Side-chain replacements in a minibinder for an acyl carrier protein

The target is an acyl carrier protein from a candidate division KSB3 bacterium.

Target sequence: MCCSRHREHAKASEAHETFSREGGGRSVADAALKTQLKEIISKATGGAIAADQIGDDVSLMDLGVDSMAALEVVMELESQFGVSITDMEAGKEAFSSINSLAAFVETNKA

Starting binder sequence: NEEEEEEEEERRIIRPIFRGIERIIDDIVRAIAEEGEADEREIRELLFLIKFSALITITKIIRAIRRLNQ

Modelled complex:
């Protein structure tokens, strides 16, 4: 009784939960950005690194993100956010961690 | 869509070219740093950054040539 009234519209709730709950930081918009970035990185590695295995403060190089994967991430960031990483210094900073990458995207997307 | 297809084609062009260059870059950096004076982490960071910079340059060249052909 108590769970069914509001659940009518959530009949595919498990699928919707996956989308909403994984952005489920619910607390800040940058959590959703970090989730997107982790998915982009996972895809760029060909799935070698699962998105949910990527910690926010862990060095992306130490996780196994190589230069080719980094290029693929840059191309996707351009496509999704209009952000460019065009020099080595910016790349070093941005690819230090998910936190660094998210900060870079937020600073440059506007 | 066509923008995603164009980027996929760029990746397909870049990958085999870069694989050929990557080994050369690795050999050059290791030959210079082989004396053991540089820290191994510093060497790995330099390797990553040089390869990344090369990939960005190759991508810019491809895009510039495509722009001229349009």

All structures and binding effects described here are predicted by computation, not measured.

The first trial puts methionine in place of the binder's Ile14 and tryptophan in place of its Leu55. Predicted affinity falls. Ile14, in the first helix, and Leu55, in the second, both rest against the target's Met68 and Leu71, and Leu55 also meets its Ser67. The variant has no reliable binding pose, and either replacement could be responsible.

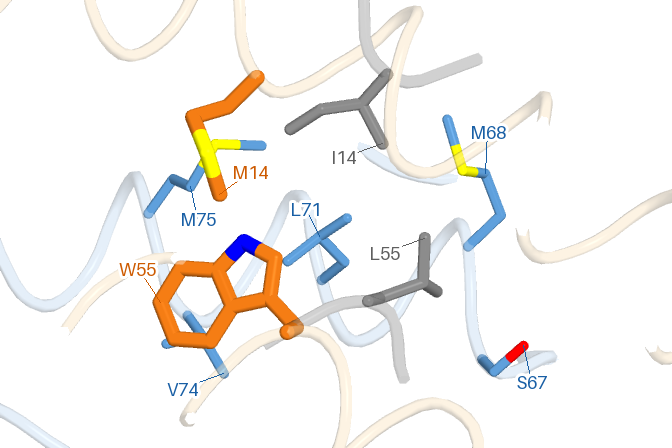
Methionine at 14 and tryptophan at 55 near the target's Met68 and Leu71, with old side chains gray, new ones orange and target residues blue. These views use one predicted model apiece and draw its polar contacts as dashes; the text follows the consensus of the predictions, so the two can differ.

With threonine in place of Phe48 and tyrosine in place of Leu55, predicted affinity is far lower. Phe48, in the second helix, spreads across the target's Met61, Asp66, Ser67 and Ala70, and makes a backbone hydrogen bond with Ser67. No dependable pose emerges, and the effects of shrinking one side chain and enlarging the other cannot be separated.

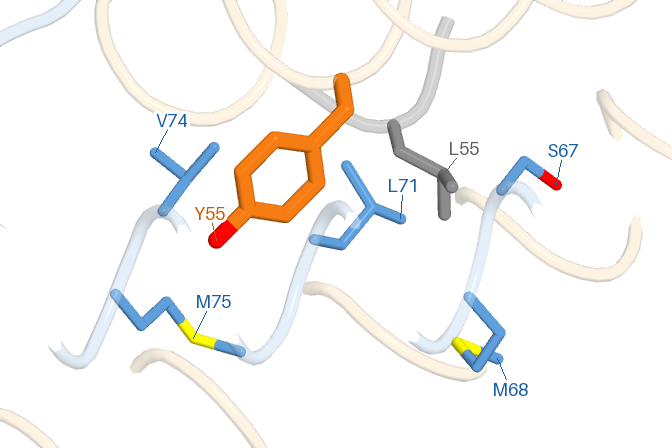
Tyrosine at 55 with the target's Ser67, Met68 and Leu71.

Arginine in place of Leu55, on its own, has a strongly negative predicted effect. The binder's placement again becomes uncertain. A long, charged side chain probably fits poorly against the target's nonpolar Met68 and Leu71.

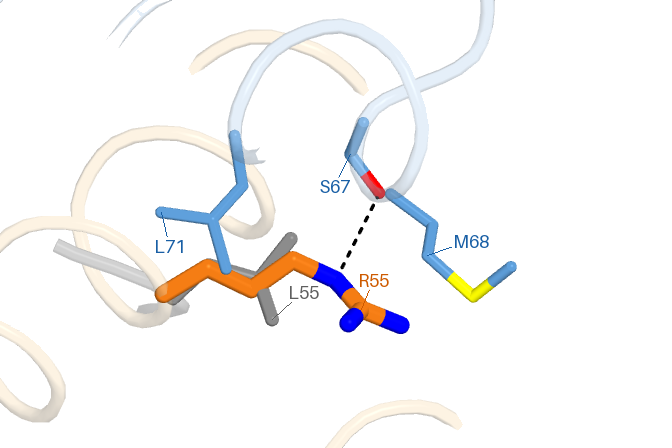
Arginine at 55 with the target's Ser67, Met68 and Leu71.

Alanine in place of Leu49 leaves predicted affinity about the same. Like leucine, it touches the target's Met88 and Lys92, so a methyl group seems sufficient here. Nearby, the binder's Phe48 loses its backbone hydrogen bond but reaches the target's Phe95. The starting design remains the current lead.

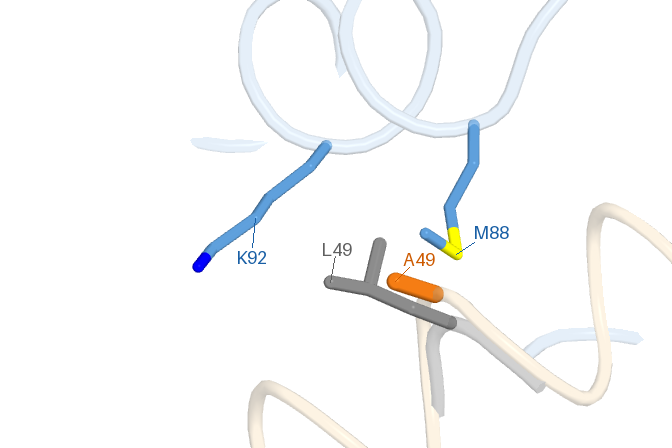
Alanine at 49 with the target's Met88 and Lys92.

For glycine in place of Leu55, the predicted effect is roughly neutral. Glycine only grazes the target's Leu71, but the binder's Phe18 now meets Ser67 and Met68, perhaps compensating, while some other first-helix contacts lapse. This site appears to tolerate a vacancy better than an oversized occupant.

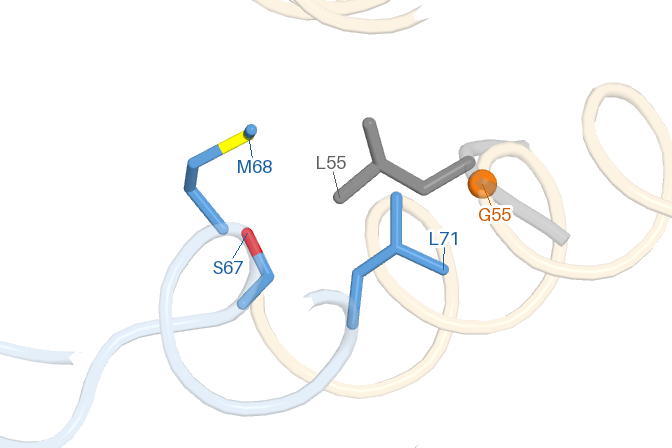
Glycine at 55 with the target's Ser67, Met68 and Leu71.

The next trial combines tyrosine in place of Glu7 with glutamate in place of Arg11, and predicted affinity hardly changes. Tyrosine keeps the contact with the target's Met75, adds Ser79 and removes a negative charge near Glu76. The new glutamate exchanges Met75 for Met68 and sits beside the target's like-charged Glu72. One repulsion may simply have been traded for another.

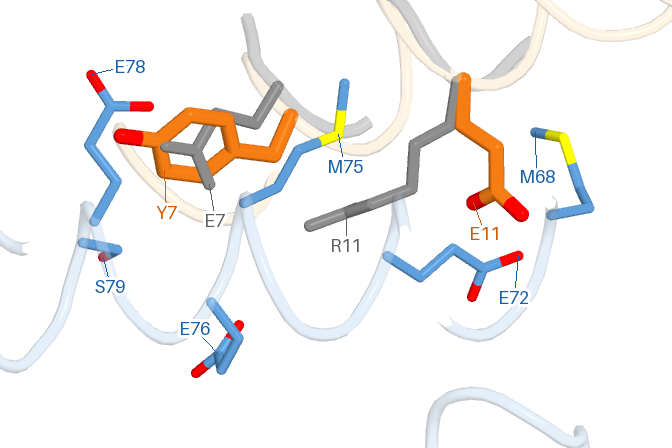
Tyrosine at 7 and glutamate at 11 near the target's Glu72, Met75, Glu76 and Ser79.

Glutamate in place of Leu49 lowers predicted affinity. No trustworthy pose remains, although the target's Lys92 might have offered a charge partner. Since alanine is tolerated, the likely cost is bringing a carboxylate against the target's Met88, rather than losing leucine's bulk.

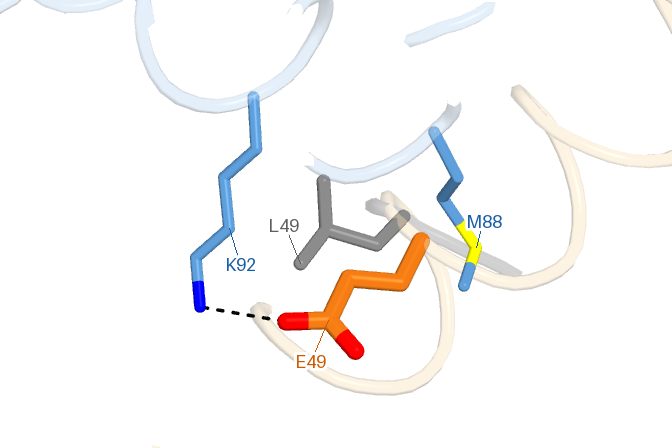
Glutamate at 49 with the target's Met88 and Lys92.

With isoleucine in place of Phe48, predicted affinity falls steeply. The complex cannot be modelled with confidence. Hydrophobicity alone is evidently insufficient: a branched side chain, like threonine earlier, probably cannot cover the target's surface from Met61 to Ala70 as a flat ring does.

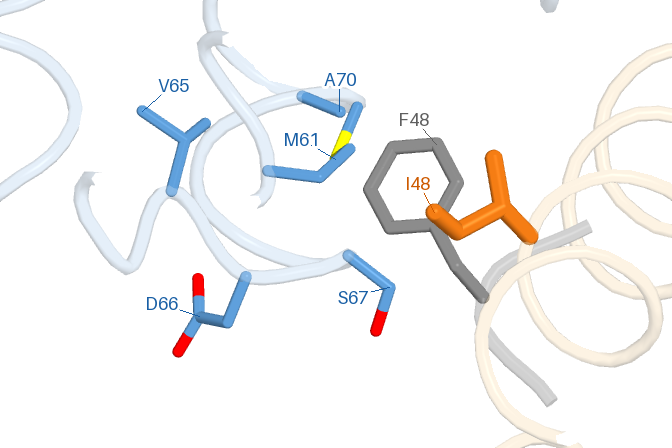
Isoleucine at 48 with the target's Met61, Asp66, Ser67 and Ala70.

Leucine in place of Phe52, together with methionine in place of Ser53, raises predicted affinity sharply. Leucine keeps the ring's contacts with the target's Ala70 and Phe95, gives up Val74, Ile85 and Gly91, and adds Leu71. Methionine lies along the target's Asp87 and Met88, where serine only brushed Met88. The binder's Glu45 also gains a salt bridge to Lys92, and its Phe48 reaches Phe95. The second helix may be seating better, though neither replacement can be credited alone. Both are carried forward in the current lead.

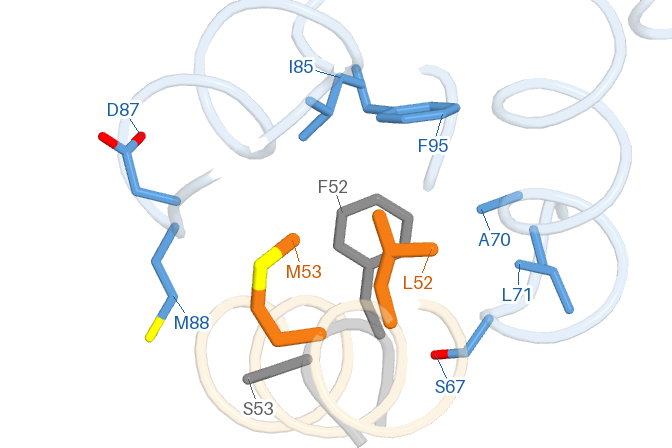
Leucine at 52 and methionine at 53 with the target's Ala70, Leu71, Asp87, Met88 and Phe95.

Predicted affinity is higher with leucine in place of Thr59. Threonine skims the target's Leu71, and leucine just reaches both Leu71 and Met75. Elsewhere, the binder's Glu3 gains a hydrogen bond to Ser79, while its Leu52 slips off Leu71. A nonpolar side chain suits these neighbours, but such light contacts do not fully explain the gain. This variant becomes the current lead.

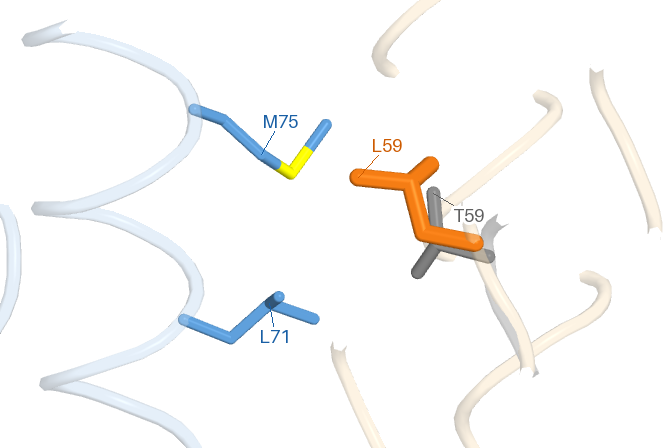
Leucine at 59 with the target's Leu71 and Met75.

Asparagine in place of Glu45 leaves predicted affinity essentially level. It keeps the contact with the target's Met61 but loses the salt bridge to Lys92. That ion pair may be worth little, or new contacts from the binder's Arg44 and Leu59 may offset its loss. Glu45 stays.

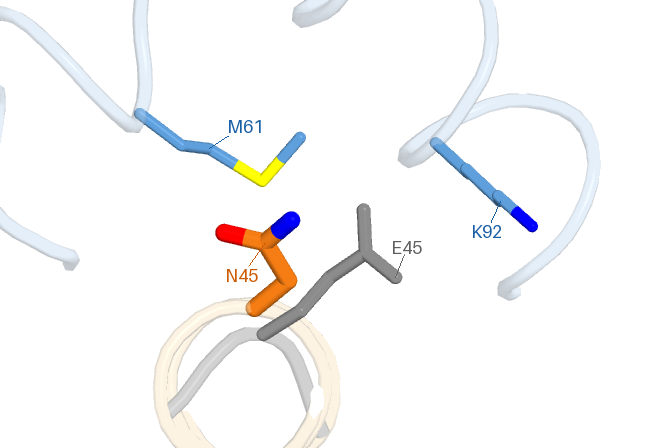
Asparagine at 45 with the target's Met61 and Lys92.

With leucine in place of Glu3, the predicted effect is again neutral. The hydrogen bond to the target's Ser79 gives way to a glancing touch, suggesting that this bond near the binder's tip is dispensable. The current lead is unchanged.

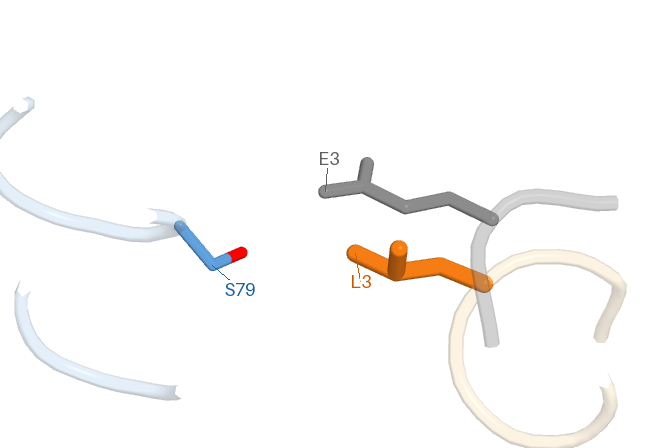
Leucine at 3 with the target's Ser79.

Phenylalanine in place of Leu55 makes predicted affinity much lower. The ring meets the same target residues, Ser67, Met68 and Leu71, but the binder's Glu3, Glu7 and Ile14 lose contacts, and its Glu22 approaches the like-charged Asp66. Extra bulk appears to displace the first helix, consistent with the other large side chains tried here.

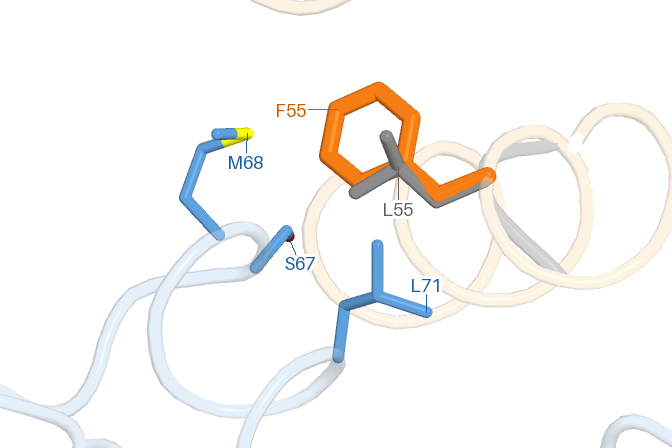
Phenylalanine at 55 with the target's Ser67, Met68 and Leu71.

When leucine in place of Ile56 accompanies tyrosine in place of Arg63, predicted affinity falls markedly. Leucine keeps the target's Val74 but trades Ile85 for Leu71. Tyrosine finds no lasting partner, so arginine's salt bridge to the target's Glu78 disappears. The backbone hydrogen bond of the binder's Phe48 is also lost. Either the altered packing or the missing charge could account for the decline.

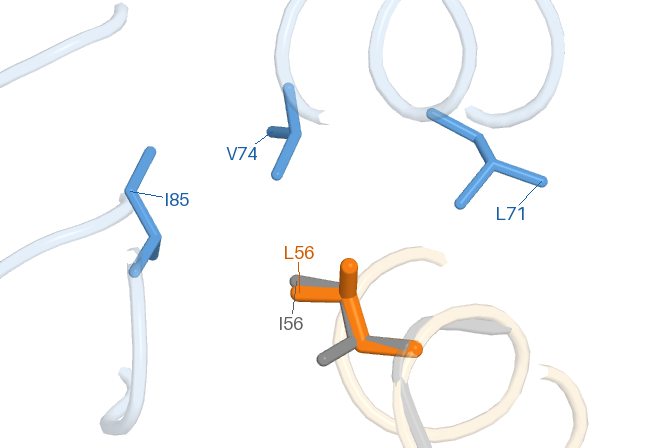
Leucine at 56 with the target's Leu71, Val74 and Ile85.

Leucine in place of Arg11 has a positive predicted effect. Both side chains lie against the target's Glu72 and Met75. Arginine's salt bridge to Glu72 passes to the binder's Arg15, and its Glu4 pairs with the target's Lys43. Leucine plausibly gives Met75 a nonpolar neighbour while Glu72 still has a charge partner. It joins the current lead.

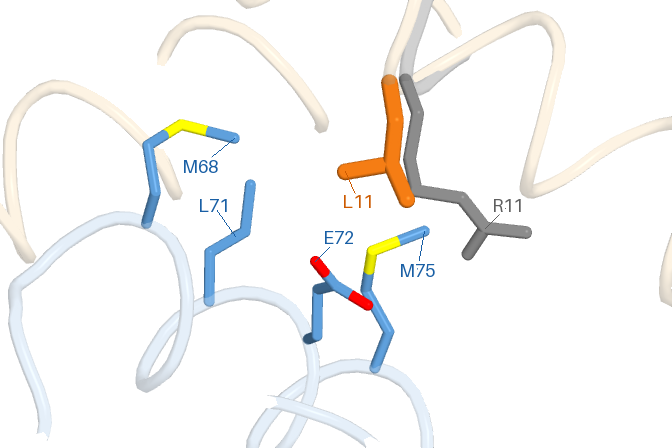
Leucine at 11 with the target's Glu72 and Met75.

Asparagine in place of Leu46, paired with valine in place of Ala54, brings no appreciable change in predicted affinity. Position 46 only brushes the target's Met88 before and after, and position 54 makes no sustained contact. Both seem peripheral, and neither replacement is kept.

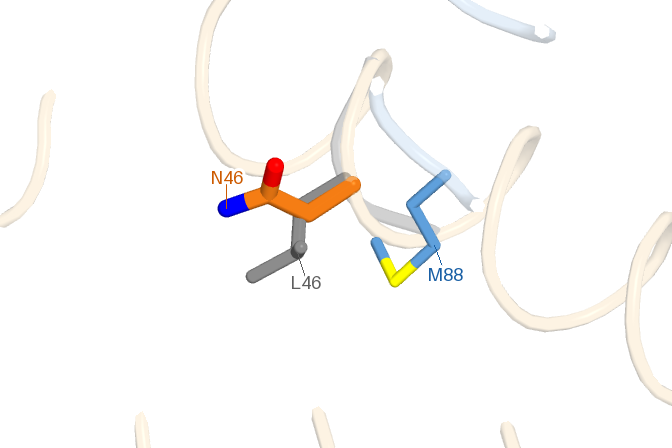
Asparagine at 46 with the target's Met88.

With phenylalanine in place of Glu7 and asparagine in place of Leu52, predicted affinity is far lower. No reliable pose is found. A polar amide among the target's Ala70, Leu71 and Phe95 is the likelier cause, since an aromatic ring at position 7 was tolerated in an earlier pair, but neither replacement is tested alone.

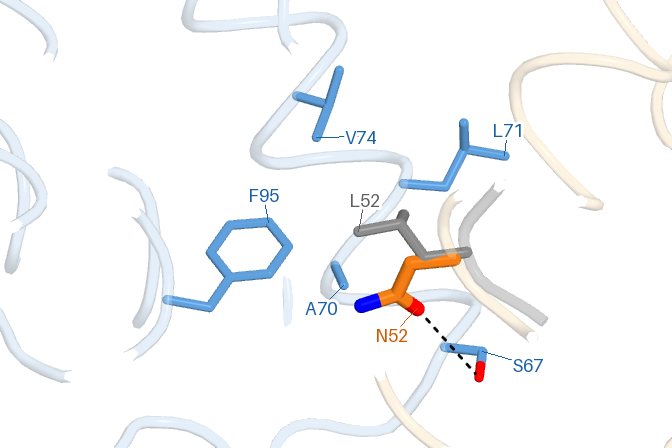
Asparagine at 52 with the target's Ala70, Leu71 and Phe95.

Aspartate in place of Glu3, with histidine in place of Leu11, lowers predicted affinity. The shorter acid loses the target's Ser79. Histidine retains Met75 and hydrogen-bonds to Glu72, but the salt bridges of the binder's Glu4 and Arg15 vanish. Since position 3 tolerated leucine, histidine may be the greater liability, though the pairing leaves this open.

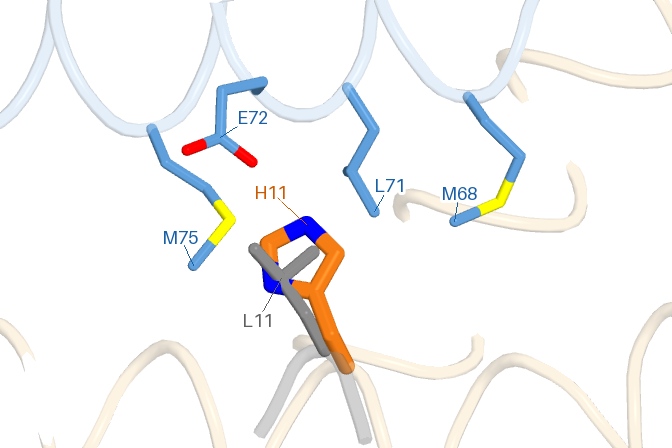
Histidine at 11 with the target's Glu72 and Met75.

The best design overall carries Leu11, Leu52, Met53 and Leu59. Its predicted affinity is far higher than that of the starting design, and its interface is modelled with confidence.

Final binder sequence: NEEEEEEEEELRIIRPIFRGIERIIDDIVRAIAEEGEADEREIRELLFLIKLMALITILKIIRAIRRLNQ

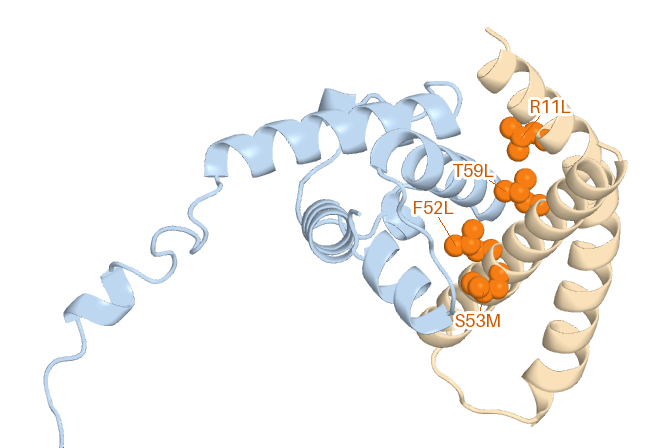
The whole final complex, with the target pale blue, the binder pale orange and side chains that differ from the start as orange spheres.

The predictions favor a closely fitted nonpolar face on the binder's second helix: phenylalanine at 48 over the target's Met61 and Ala70, and leucine at 52 against Ala70, Leu71 and Phe95, together with methionine at 53 on Met88. Leucines at 11 and 59 suit the target's Met75. Position 49 accepts leucine or alanine, and position 55 accepts leucine or even glycine. Ile56 and Arg63 are best retained, although they were only replaced together.

Around this core, the modelled binder sets arginines against the target's Asp62, Glu72 and Glu78, and glutamates against its Lys43 and Lys92, though not every pair appears necessary. The predictions disfavor aromatic rings or arginine at 55, a branched substitute for the ring at 48, glutamate at 49 and, less certainly, polar side chains at 52 or histidine at 11.